A methionine on a strand of the target, a DUF1059 domain-containing protein from an unclassified Acidobacteriota bacterium, sits against both chains of this antibody Fv. Beside it lie helices rich in acidic residues.

Target sequence: MAKVLKCGEVFAGCDTVIYGKDEDEVLAKEEQHARDDHNMTMIPMDTIKEMANHIQDGAQPRRRWFGFR

Starting Fv: VH: QVQLQESGPGLVKPSETLSLTCTVSGGEIRYGYWSWIRQPPGKGLEWIGYIFLKEVPDYNPSLKSRVTISVDTAKNQFSLNLNSVTAADTAVYYCARASNVEDKQGKSHNAMDVWGQGTPVTVSS VL: DIVMTQSPLSLPVTPGEPASMSCRSSQSLWRGNGPPRLDWYLQKPGQSPQLLIYLVSNRYSGVSDRFSGSGSGTNFTLKISRVEAEDVGVYYCMQTSYRPYTFGPGTKVDIK

Predicted complex (target, then binder):
Amino acid sequence: MAKVLKCGEVFAGCDTVIYGKDEDEVLAKEEQHARDDHNMTMIPMDTIKEMANHIQDGAQPRRRWFGFR
Amino acid sequence: QVQLQESGPGLVKPSETLSLTCTVSGGEIRYGYWSWIRQPPGKGLEWIGYIFLKEVPDYNPSLKSRVTISVDTAKNQFSLNLNSVTAADTAVYYCARASNVEDKQGKSHNAMDVWGQGTPVTVSS
Amino acid sequence: DIVMTQSPLSLPVTPGEPASMSCRSSQSLWRGNGPPRLDWYLQKPGQSPQLLIYLVSNRYSGVSDRFSGSGSGTNFTLKISRVEAEDVGVYYCMQTSYRPYTFGPGTKVDIK
């Protein structure tokens, strides 16, 4: 079962959705995406923890929170 | 409070592999950027690289062909392997972690505020 | 690679008086999305480096307000308003704006 992270939950206005086989792969892909697409050098530890808290199972319907694009 | 301690052999023969371990206590290694830095005798500091989680290393290009940084999350440790060492690799080796810091606008960033004590390594026959 | 330079390399100081040292980068450290990622470390004799100033001008927790940092682009300054004996050591600047991350060669501060 895939794991999923919506980039917009971490970086406002980002429409990218990250998929991985487990949470570690999702976090690794999002870290690379942030470096490539959000001009980051190192992601702050608080943001890494926030990313982990937003990882969901891929079989579940995707949800859009108010305030995300 | 997060603490870091380097361990490993202090003497390595030329052409062999230098292997060091950094043990993390008082915090989880899974989150953050875990770095190795070295200081040759009487000289300044050189960033070797870091690893994010267990998946995303980033190495100094001058060392990239010889260096591997890895994580053992079960042991809460991260390690440095440096292949094919020469006398130029003689140094004190430090492990370090970047912690959350805020700028004057309240935005979060990283700075290396936690360092190990350092472990001296000599490369000699 | 961004080359960091520091001056002076050796800085003799008198307790009670101010001191100043500089750090210069070979390229601008601005990223367009925040302040330059320029940090200052003190390595006291026989110790590992310790963080003093991050992001040019922010004092790390527990660091005396005698230390201040400033600068922009390629030119950065660390000042000590009143030197004390415990300030002896080597002061390094480090940039983390662009990989590979690089340190300056250090300014060695000693009592005259």
């Amino acid at each position: 079962m895939a794991k999923v992270l919506k980039c917009g939950e971490v970086f406002a206005g980002c429409d990218t959705v990250i998929y991985g086989k487990d949470e570690d792969e999702v976090l690794a892909k999002e870290e690379q995406h942030a470096r490539d697409d959000h001009n980051m050098t190192m992601i702050p530890m608080d943001t890494i923890k926030e990313m982990a808290n937003h990882i969901q199972d891929g079989a579940q319907p995707r949800r859009r929170w108010f305030g995300f694009r | 409070q997060v603490q870091l301690q380097e361990s490993g052999p202090g003497l390595v023969k030329p052409s062999e592999t230098l292997s060091l371990t950094c043990t993390v206590s008082g915090g989880e290694i899974r989150y953050g950027y875990w770095s190795w830095i070295r200081q040759p005798p009487g000289k300044g500091l050189e960033w070797i690289g870091y690893i994010f989680l267990k998946e995303v290393p980033d190495y100094n290009p001058s060392l990239k062909s010889r260096v591997t940084i890895s994580v053992d999350t079960a042991k809460n440790q991260f390690s440095l392997n440096l292949n094919s060492v020469t006398a130029a690799d003689t140094a004190v080796y430090y492990c370090a972690r970047a912690s959350n810091v805020e700028d004057k606008q309240g935005k979060s960033h990283n700075a290396m505020d936690v360092w190990g004590q350092g472990t001296p390594v000599t490369v000699s026959s | 690679d961004i080359v960091m330079t520091q001056s002076p390399l050796s800085l003799p100081v008198t307790p009670g008086e101010p001191a100043s040292m500089s750090c210069r980068s070979s390229q601008s450290l601005w990223r367009g999305n925040g302040p330059p990622r320029l940090d200052w470390y003190l390595q006291k004799p026989g110790q590992s480096p310790q963080l003093l100033i991050y992001l040019v001008s922010n004092r790390y927790s527990g660091v005396s307000d005698r230390f201040s940092g400033s600068g922009s682009g390629t030119n950065f300054t660390l000042k000590i308003s009143r030197v004390e004996a415990e300030d002896v050591g080597v002061y390094y600047c480090m940039q983390t704006s662009y990989r590979p991350y690089t340190f300056g060669p250090g300014t060695k501060v000693d009592i005259k």

Numbering is sequential along each chain. Every structure and binding effect here is a model prediction, and experiments might disagree. Each mutant is compared with the parent sequence, meaning the best design so far.

## Mutant 1: light-chain CDR-L3

Light-chain Y98->F removes a hydroxyl from a residue with no steady target contact. Predicted binding is about the same. The phenylalanine makes no steady contact either, so the hydroxyl probably matters little here. The parent sequence stays.

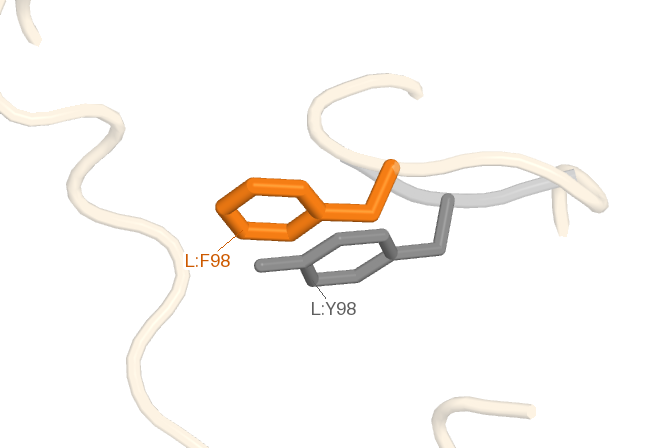
Light-chain Y98->F, with no target residue near enough to draw; close-ups show old side chains gray, new ones orange and target residues blue. In every panel, a dashed line is a polar contact in that particular model; only those that persist from model to model count as bonds in the text.

## Mutant 2: CDR-H2 and CDR-H3

The heavy-chain changes are F52->P, N100->P and N110->W. F52 packs against target E31 and I48, N100 hydrogen-bonds to target D46, and N110 rests on the methionine, target M42.

Predicted binding is weaker, and the mutant is dropped. No reliable pose emerges. The prolines may distort their loops, or the tryptophan may crowd target M42.

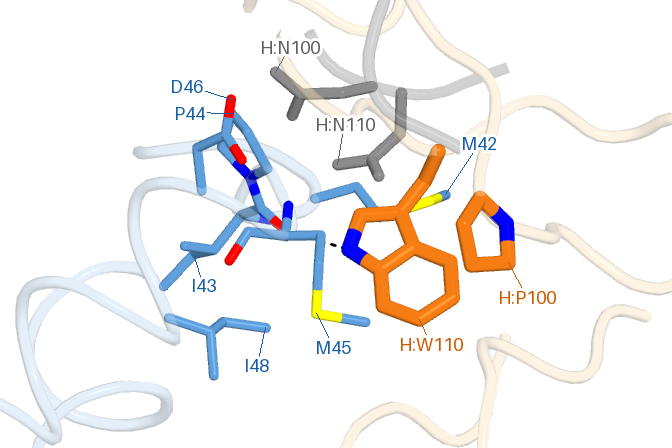
Heavy-chain N110->W and N100->P beside target residues M42 to D46 and I48.

## Mutant 3: CDR-H2, CDR-H3 and CDR-L1

This combines heavy-chain V56->S and N100->Q with light-chain G32->D. The valine touches target A28, the asparagine bonds to target D46, and the glycine has no steady partner.

The combination is predicted to improve binding and becomes the parent sequence. Heavy-chain S56 stays against target A28 and hydrogen-bonds to its backbone and to target E31 and R35. Heavy-chain Q100 keeps the bond to target D46 and also reaches the backbone of M45 and D46. Light-chain D32 finds no partner, while light-chain R37 gains a bond to the target T41 backbone and light-chain R31 loses some contacts. A hydroxyl among charged neighbors and a longer amide are plausible contributors, though neither is tested alone.

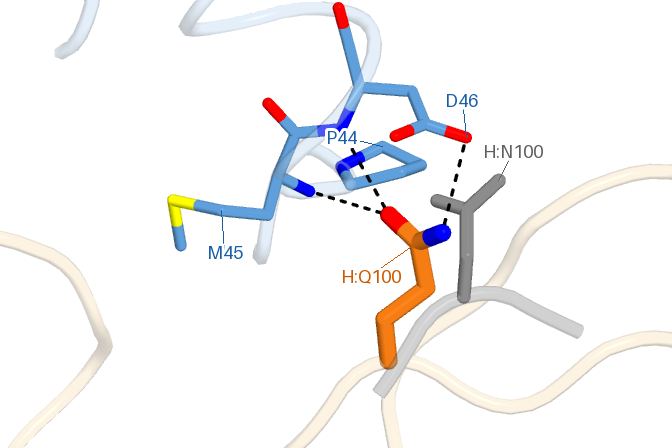
Heavy-chain N100->Q with target P44, M45 and D46.

## Mutant 4: CDR-H2 and CDR-L3

Heavy-chain F52->H and D58->S come with light-chain Y98->F. In the current parent sequence, the phenylalanine lies across target L27, A28, E31 and I48, the aspartate forms a salt bridge with target R35, and the tyrosine touches target N39.

Predicted binding is much weaker, with no dependable pose, so nothing is kept. A more polar ring on a largely hydrophobic patch and a lost salt bridge could both contribute.

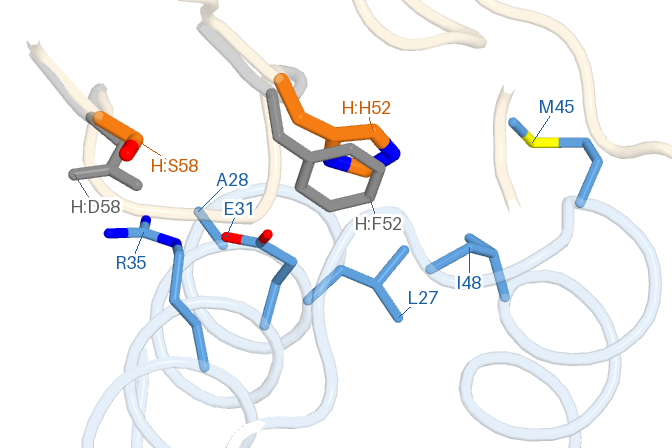
Heavy-chain F52->H and D58->S laid onto the parent pose, near target L27, E31, R35 and I48.

## Mutant 5: CDR-H2 and CDR-L3

Heavy-chain F52->L and D58->L revisit those helix contacts. They accompany light-chain R99->Q, whose arginine pairs with target D36 and lies against T41 and the like-charged R35.

These changes are predicted to destabilize the complex and are discarded. Heavy-chain L52 touches only target E31, heavy-chain L58 meets target R35 without a charge to offer, and light-chain Q99 merely grazes it. Reduced packing and the missing salt bridges are likely costs.

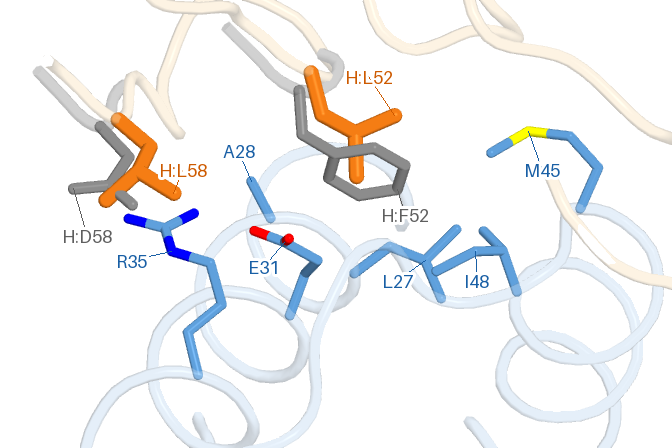
Heavy-chain F52->L and D58->L near target L27, E31, R35 and I48.

## Mutant 6: CDR-H1, CDR-H2 and CDR-L3

Here heavy-chain G32->W and L53->G join light-chain R99->E. The glycine just brushes target M45, the leucine covers target D24, L27 and A28, and the arginine bridges to target D36.

The set is predicted to impair binding severely and is rejected. Without a trustworthy pose, the causes are guesses: tryptophan may not fit, glycine gives up the leucine's packing, and glutamate could repel target D36.

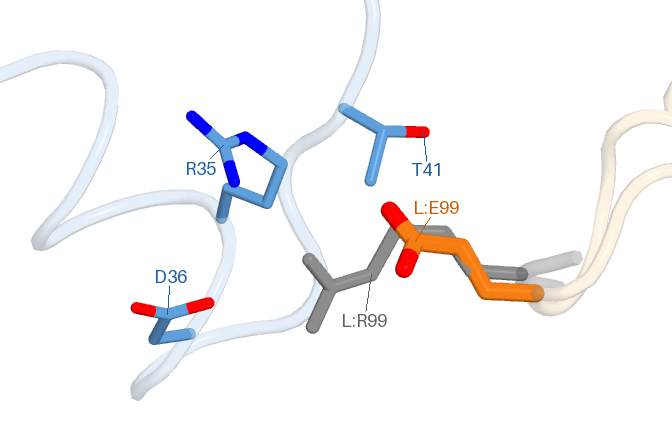
Light-chain R99->E laid onto the parent pose, with target R35, D36 and T41.

## Mutant 7: CDR-H1, CDR-H3 and CDR-L1

The changes are heavy-chain Y31->W and Q100->V, plus light-chain R37->T. The tyrosine packs against target M45 and I48, the glutamine bonds to target M45 and D46, and the arginine bonds to target T41.

Predicted binding is weaker, so the parent sequence stands. Heavy-chain W31 shifts to target I48 and K49, heavy-chain V100 keeps only packing, and light-chain T37 loses steady contact. Fewer hydrogen bonds along the target strand and the adjoining helix may explain it.

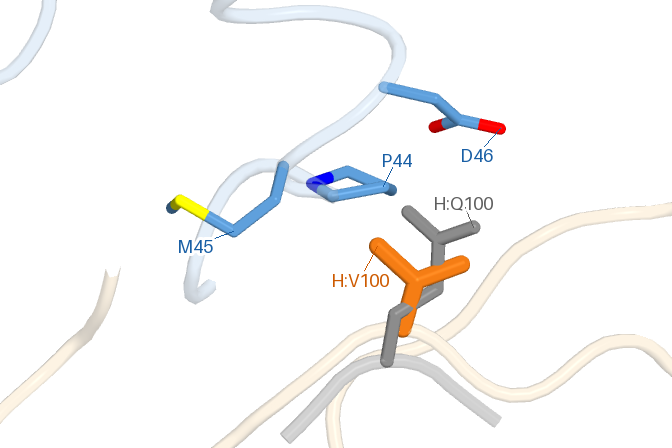
Heavy-chain Q100->V with target P44, M45 and D46.

## Mutant 8: CDR-H2

Heavy-chain K54->L replaces a lysine that pairs with target D24 in the starting design but has no steady contact in the parent sequence.

This is predicted to impair binding and is not kept. Leucine has no steady partner either, so contacts don't explain the result. A positive charge near the acidic helix may help from a distance.

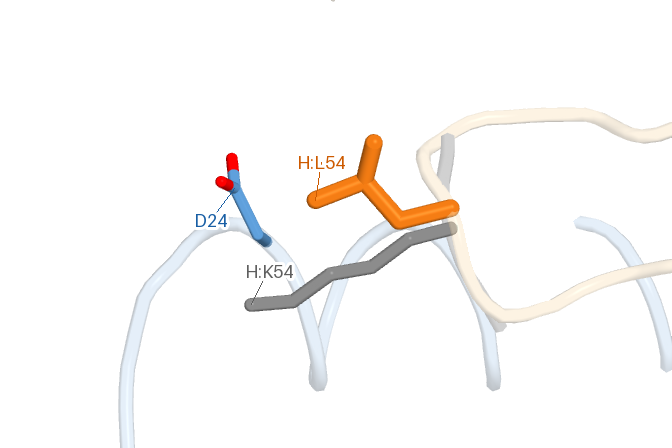
Heavy-chain K54->L near target D24.

## Mutant 9: the heavy-chain CDRs

The heavy-chain changes are Y33->I, D58->Y and N110->E. Y33 hydrogen-bonds to target E31 and the I43 backbone while packing against M42. D58 pairs with target R35, and N110 bonds to the backbone of target M42 and I43.

Predicted binding is far weaker and the pose is uncertain, so the mutant is set aside. Isoleucine cannot supply the tyrosine's hydrogen bonds, and a charged glutamate cannot donate them as the asparagine's amide can. Either might be costly.

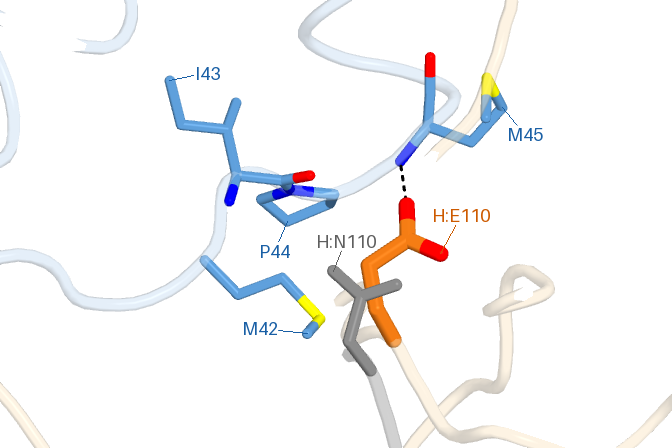
Heavy-chain N110->E with target M42, I43, P44 and M45.

## Mutant 10: CDR-H2 and CDR-L3

Heavy-chain D58->Y returns, with light-chain T96->G and R99->L. The aspartate and arginine form salt bridges with target R35 and D36 respectively, and the threonine touches target M42.

Predicted binding is essentially unchanged, and the parent sequence stays. Heavy-chain Y58 and light-chain L99 both pack against target R35, while the light-chain G96 backbone bonds to target T41. Both salt bridges are apparently dispensable in this combination, perhaps offset by new hydrogen bonds and less repulsion at target R35.

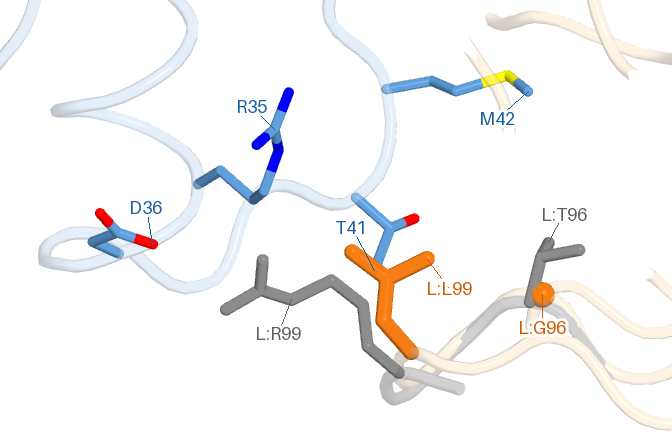
Light-chain R99->L and T96->G with target R35, D36, T41 and M42.

## Mutant 11: CDR-H2 and CDR-L1

Heavy-chain L53->R and E55->K are paired with light-chain R37->G. The leucine sits on target D24, L27 and A28, the glutamate pairs with target K21 near E25, and the arginine bonds to target T41.

The trio is predicted to destabilize the complex greatly and is dropped. No pose is convincing. Added positive charge might seem to suit an acidic helix, but here it may not repay the lost leucine packing and polar contacts.

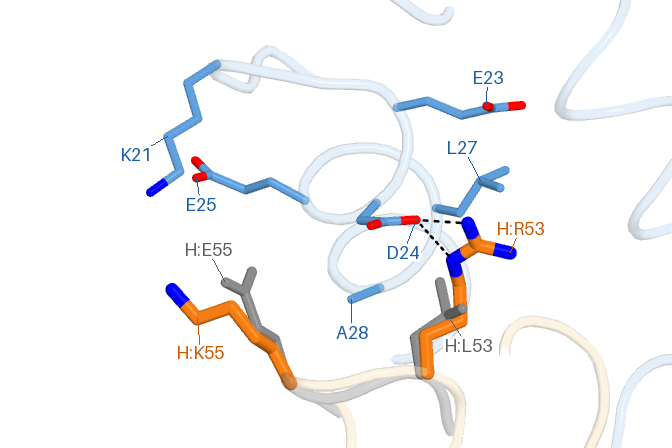
Heavy-chain L53->R and E55->K near target K21, D24, E25, L27 and A28.

## Mutant 12: the heavy-chain CDRs

This mutant carries heavy-chain R30->Y, F52->K and N110->W. R30 forms salt bridges with target E23 and D24, F52 covers the patch around target L27 and I48, and N110 bonds to the target strand.

Predicted binding is much weaker, again without a settled pose, and nothing carries forward. Lost charge pairing, a lysine on hydrophobic surface and extra bulk at target M42 are all candidates.

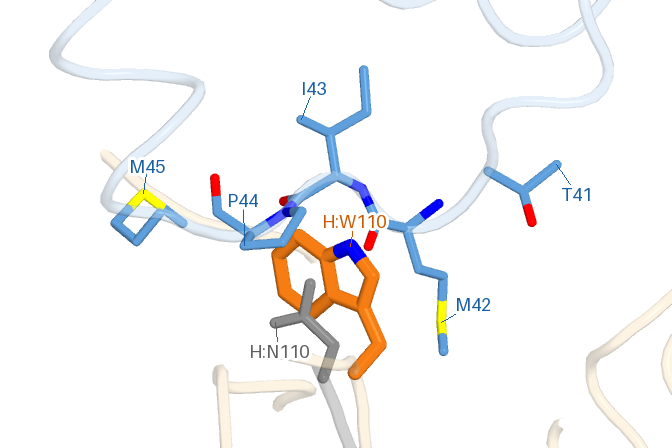
Heavy-chain N110->W laid onto the parent pose, with target residues T41 to M45.

## Mutant 13: CDR-H2, CDR-H3 and CDR-L1

Heavy-chain P57->T and S108->K come with light-chain N33->H. The proline's backbone bonds to target R35, the serine touches target P44 and bonds to D46, and the asparagine bonds to the backbone of target H38 and N39.

Predicted binding is stronger, making this the parent sequence. Heavy-chain T57 keeps the backbone bond and heavy-chain K108 packs against target D46. Light-chain H33 retains the bond to target H38 and adds packing on M40. Heavy-chain Y50 also gains bonds to target E31 and R35. Those bonds or the lysine's charge could help, but the credit cannot be divided.

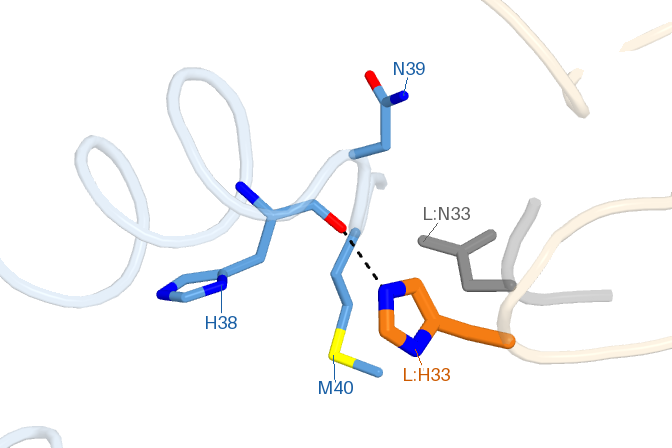
Light-chain N33->H with target H38, N39 and M40.

## Mutant 14: CDR-L1

Light-chain R37->K changes an arginine that now hydrogen-bonds to the backbone of target T41 and M42.

This single change is predicted to stabilize the complex and is carried forward. The lysine bonds to the target T41 side chain. Light-chain R31 regains a bond to the target N39 backbone, though light-chain H33 loses its contacts. The slimmer cation may fit better, but these trades don't clearly explain the gain.

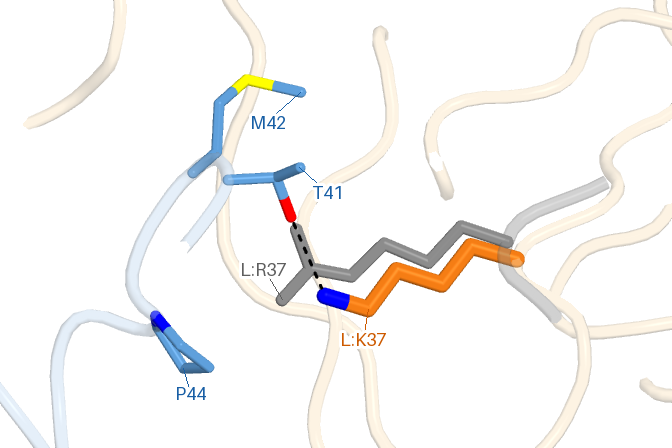
Light-chain R37->K with target T41, M42 and P44.

## Mutant 15: CDR-H2 and CDR-L3

Heavy-chain K54->L and D58->E join light-chain T96->S. The lysine has no steady partner, the aspartate pairs with target R35, and the threonine packs against target M42.

Together they are predicted to impair binding sharply and are rejected. Heavy-chain E58 keeps the salt bridge and L54 still has no steady contact, while light-chain S96 leaves target M42 and only skims T41. Heavy-chain L53 also loses touch with target D24. The lysine change was unfavorable alone and probably contributes, but the contacts don't explain so large a drop.

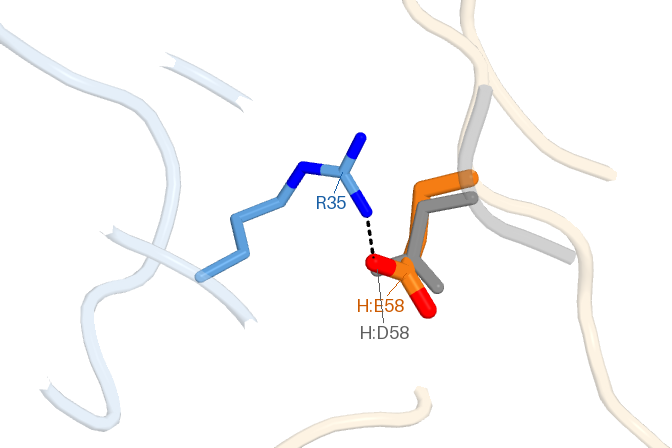
Heavy-chain D58->E with target R35.

## The resulting design

Mutant 14 is the best overall, with a confidently modelled interface and predicted binding far stronger than at the start. It carries heavy-chain V56->S, P57->T, N100->Q and S108->K, and light-chain G32->D, N33->H and R37->K.

Final Fv: VH: QVQLQESGPGLVKPSETLSLTCTVSGGEIRYGYWSWIRQPPGKGLEWIGYIFLKESTDYNPSLKSRVTISVDTAKNQFSLNLNSVTAADTAVYYCARASQVEDKQGKKHNAMDVWGQGTPVTVSS VL: DIVMTQSPLSLPVTPGEPASMSCRSSQSLWRDHGPPKLDWYLQKPGQSPQLLIYLVSNRYSGVSDRFSGSGSGTNFTLKISRVEAEDVGVYYCMQTSYRPYTFGPGTKVDIK

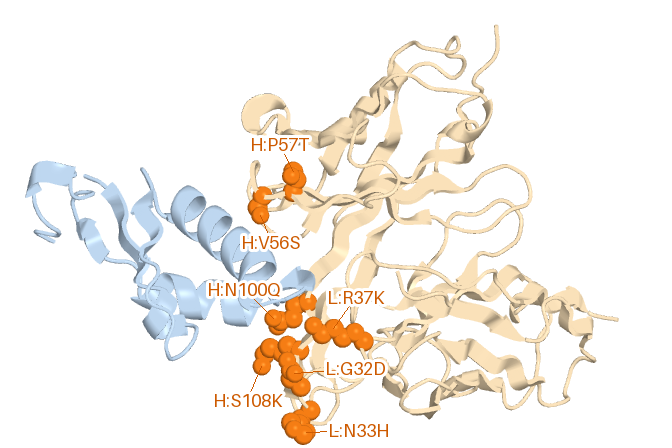
The final complex, with the target pale blue, the binder pale orange and side chains that differ from the start as orange spheres.

The predictions favor surrounding target M42 with aromatic rings (heavy-chain Y33 and Y50, light-chain Y101) and compact neighbors (heavy-chain N110, light-chain T96). On the target helices, they favor hydrophobic heavy-chain F52 and L53, with positive heavy-chain R30 and K54 toward the acidic end around target D24.

The remaining positions suit hydrogen bonding: a small hydroxyl at heavy-chain 56 for target E31 and R35, a long amide at heavy-chain 100 for target M45 and D46, and lysine at light-chain 37 for target T41. Heavy-chain D58 pairs with target R35, though tyrosine is tolerated there in one combination.

The predictions argue against replacing heavy-chain F52 or L53, putting bulk or negative charge at heavy-chain 110, or shortening light-chain 37 to threonine or glycine. Those warnings come from combined changes, so the evidence for individual positions is firmest for the lysines at heavy-chain 54 and light-chain 37.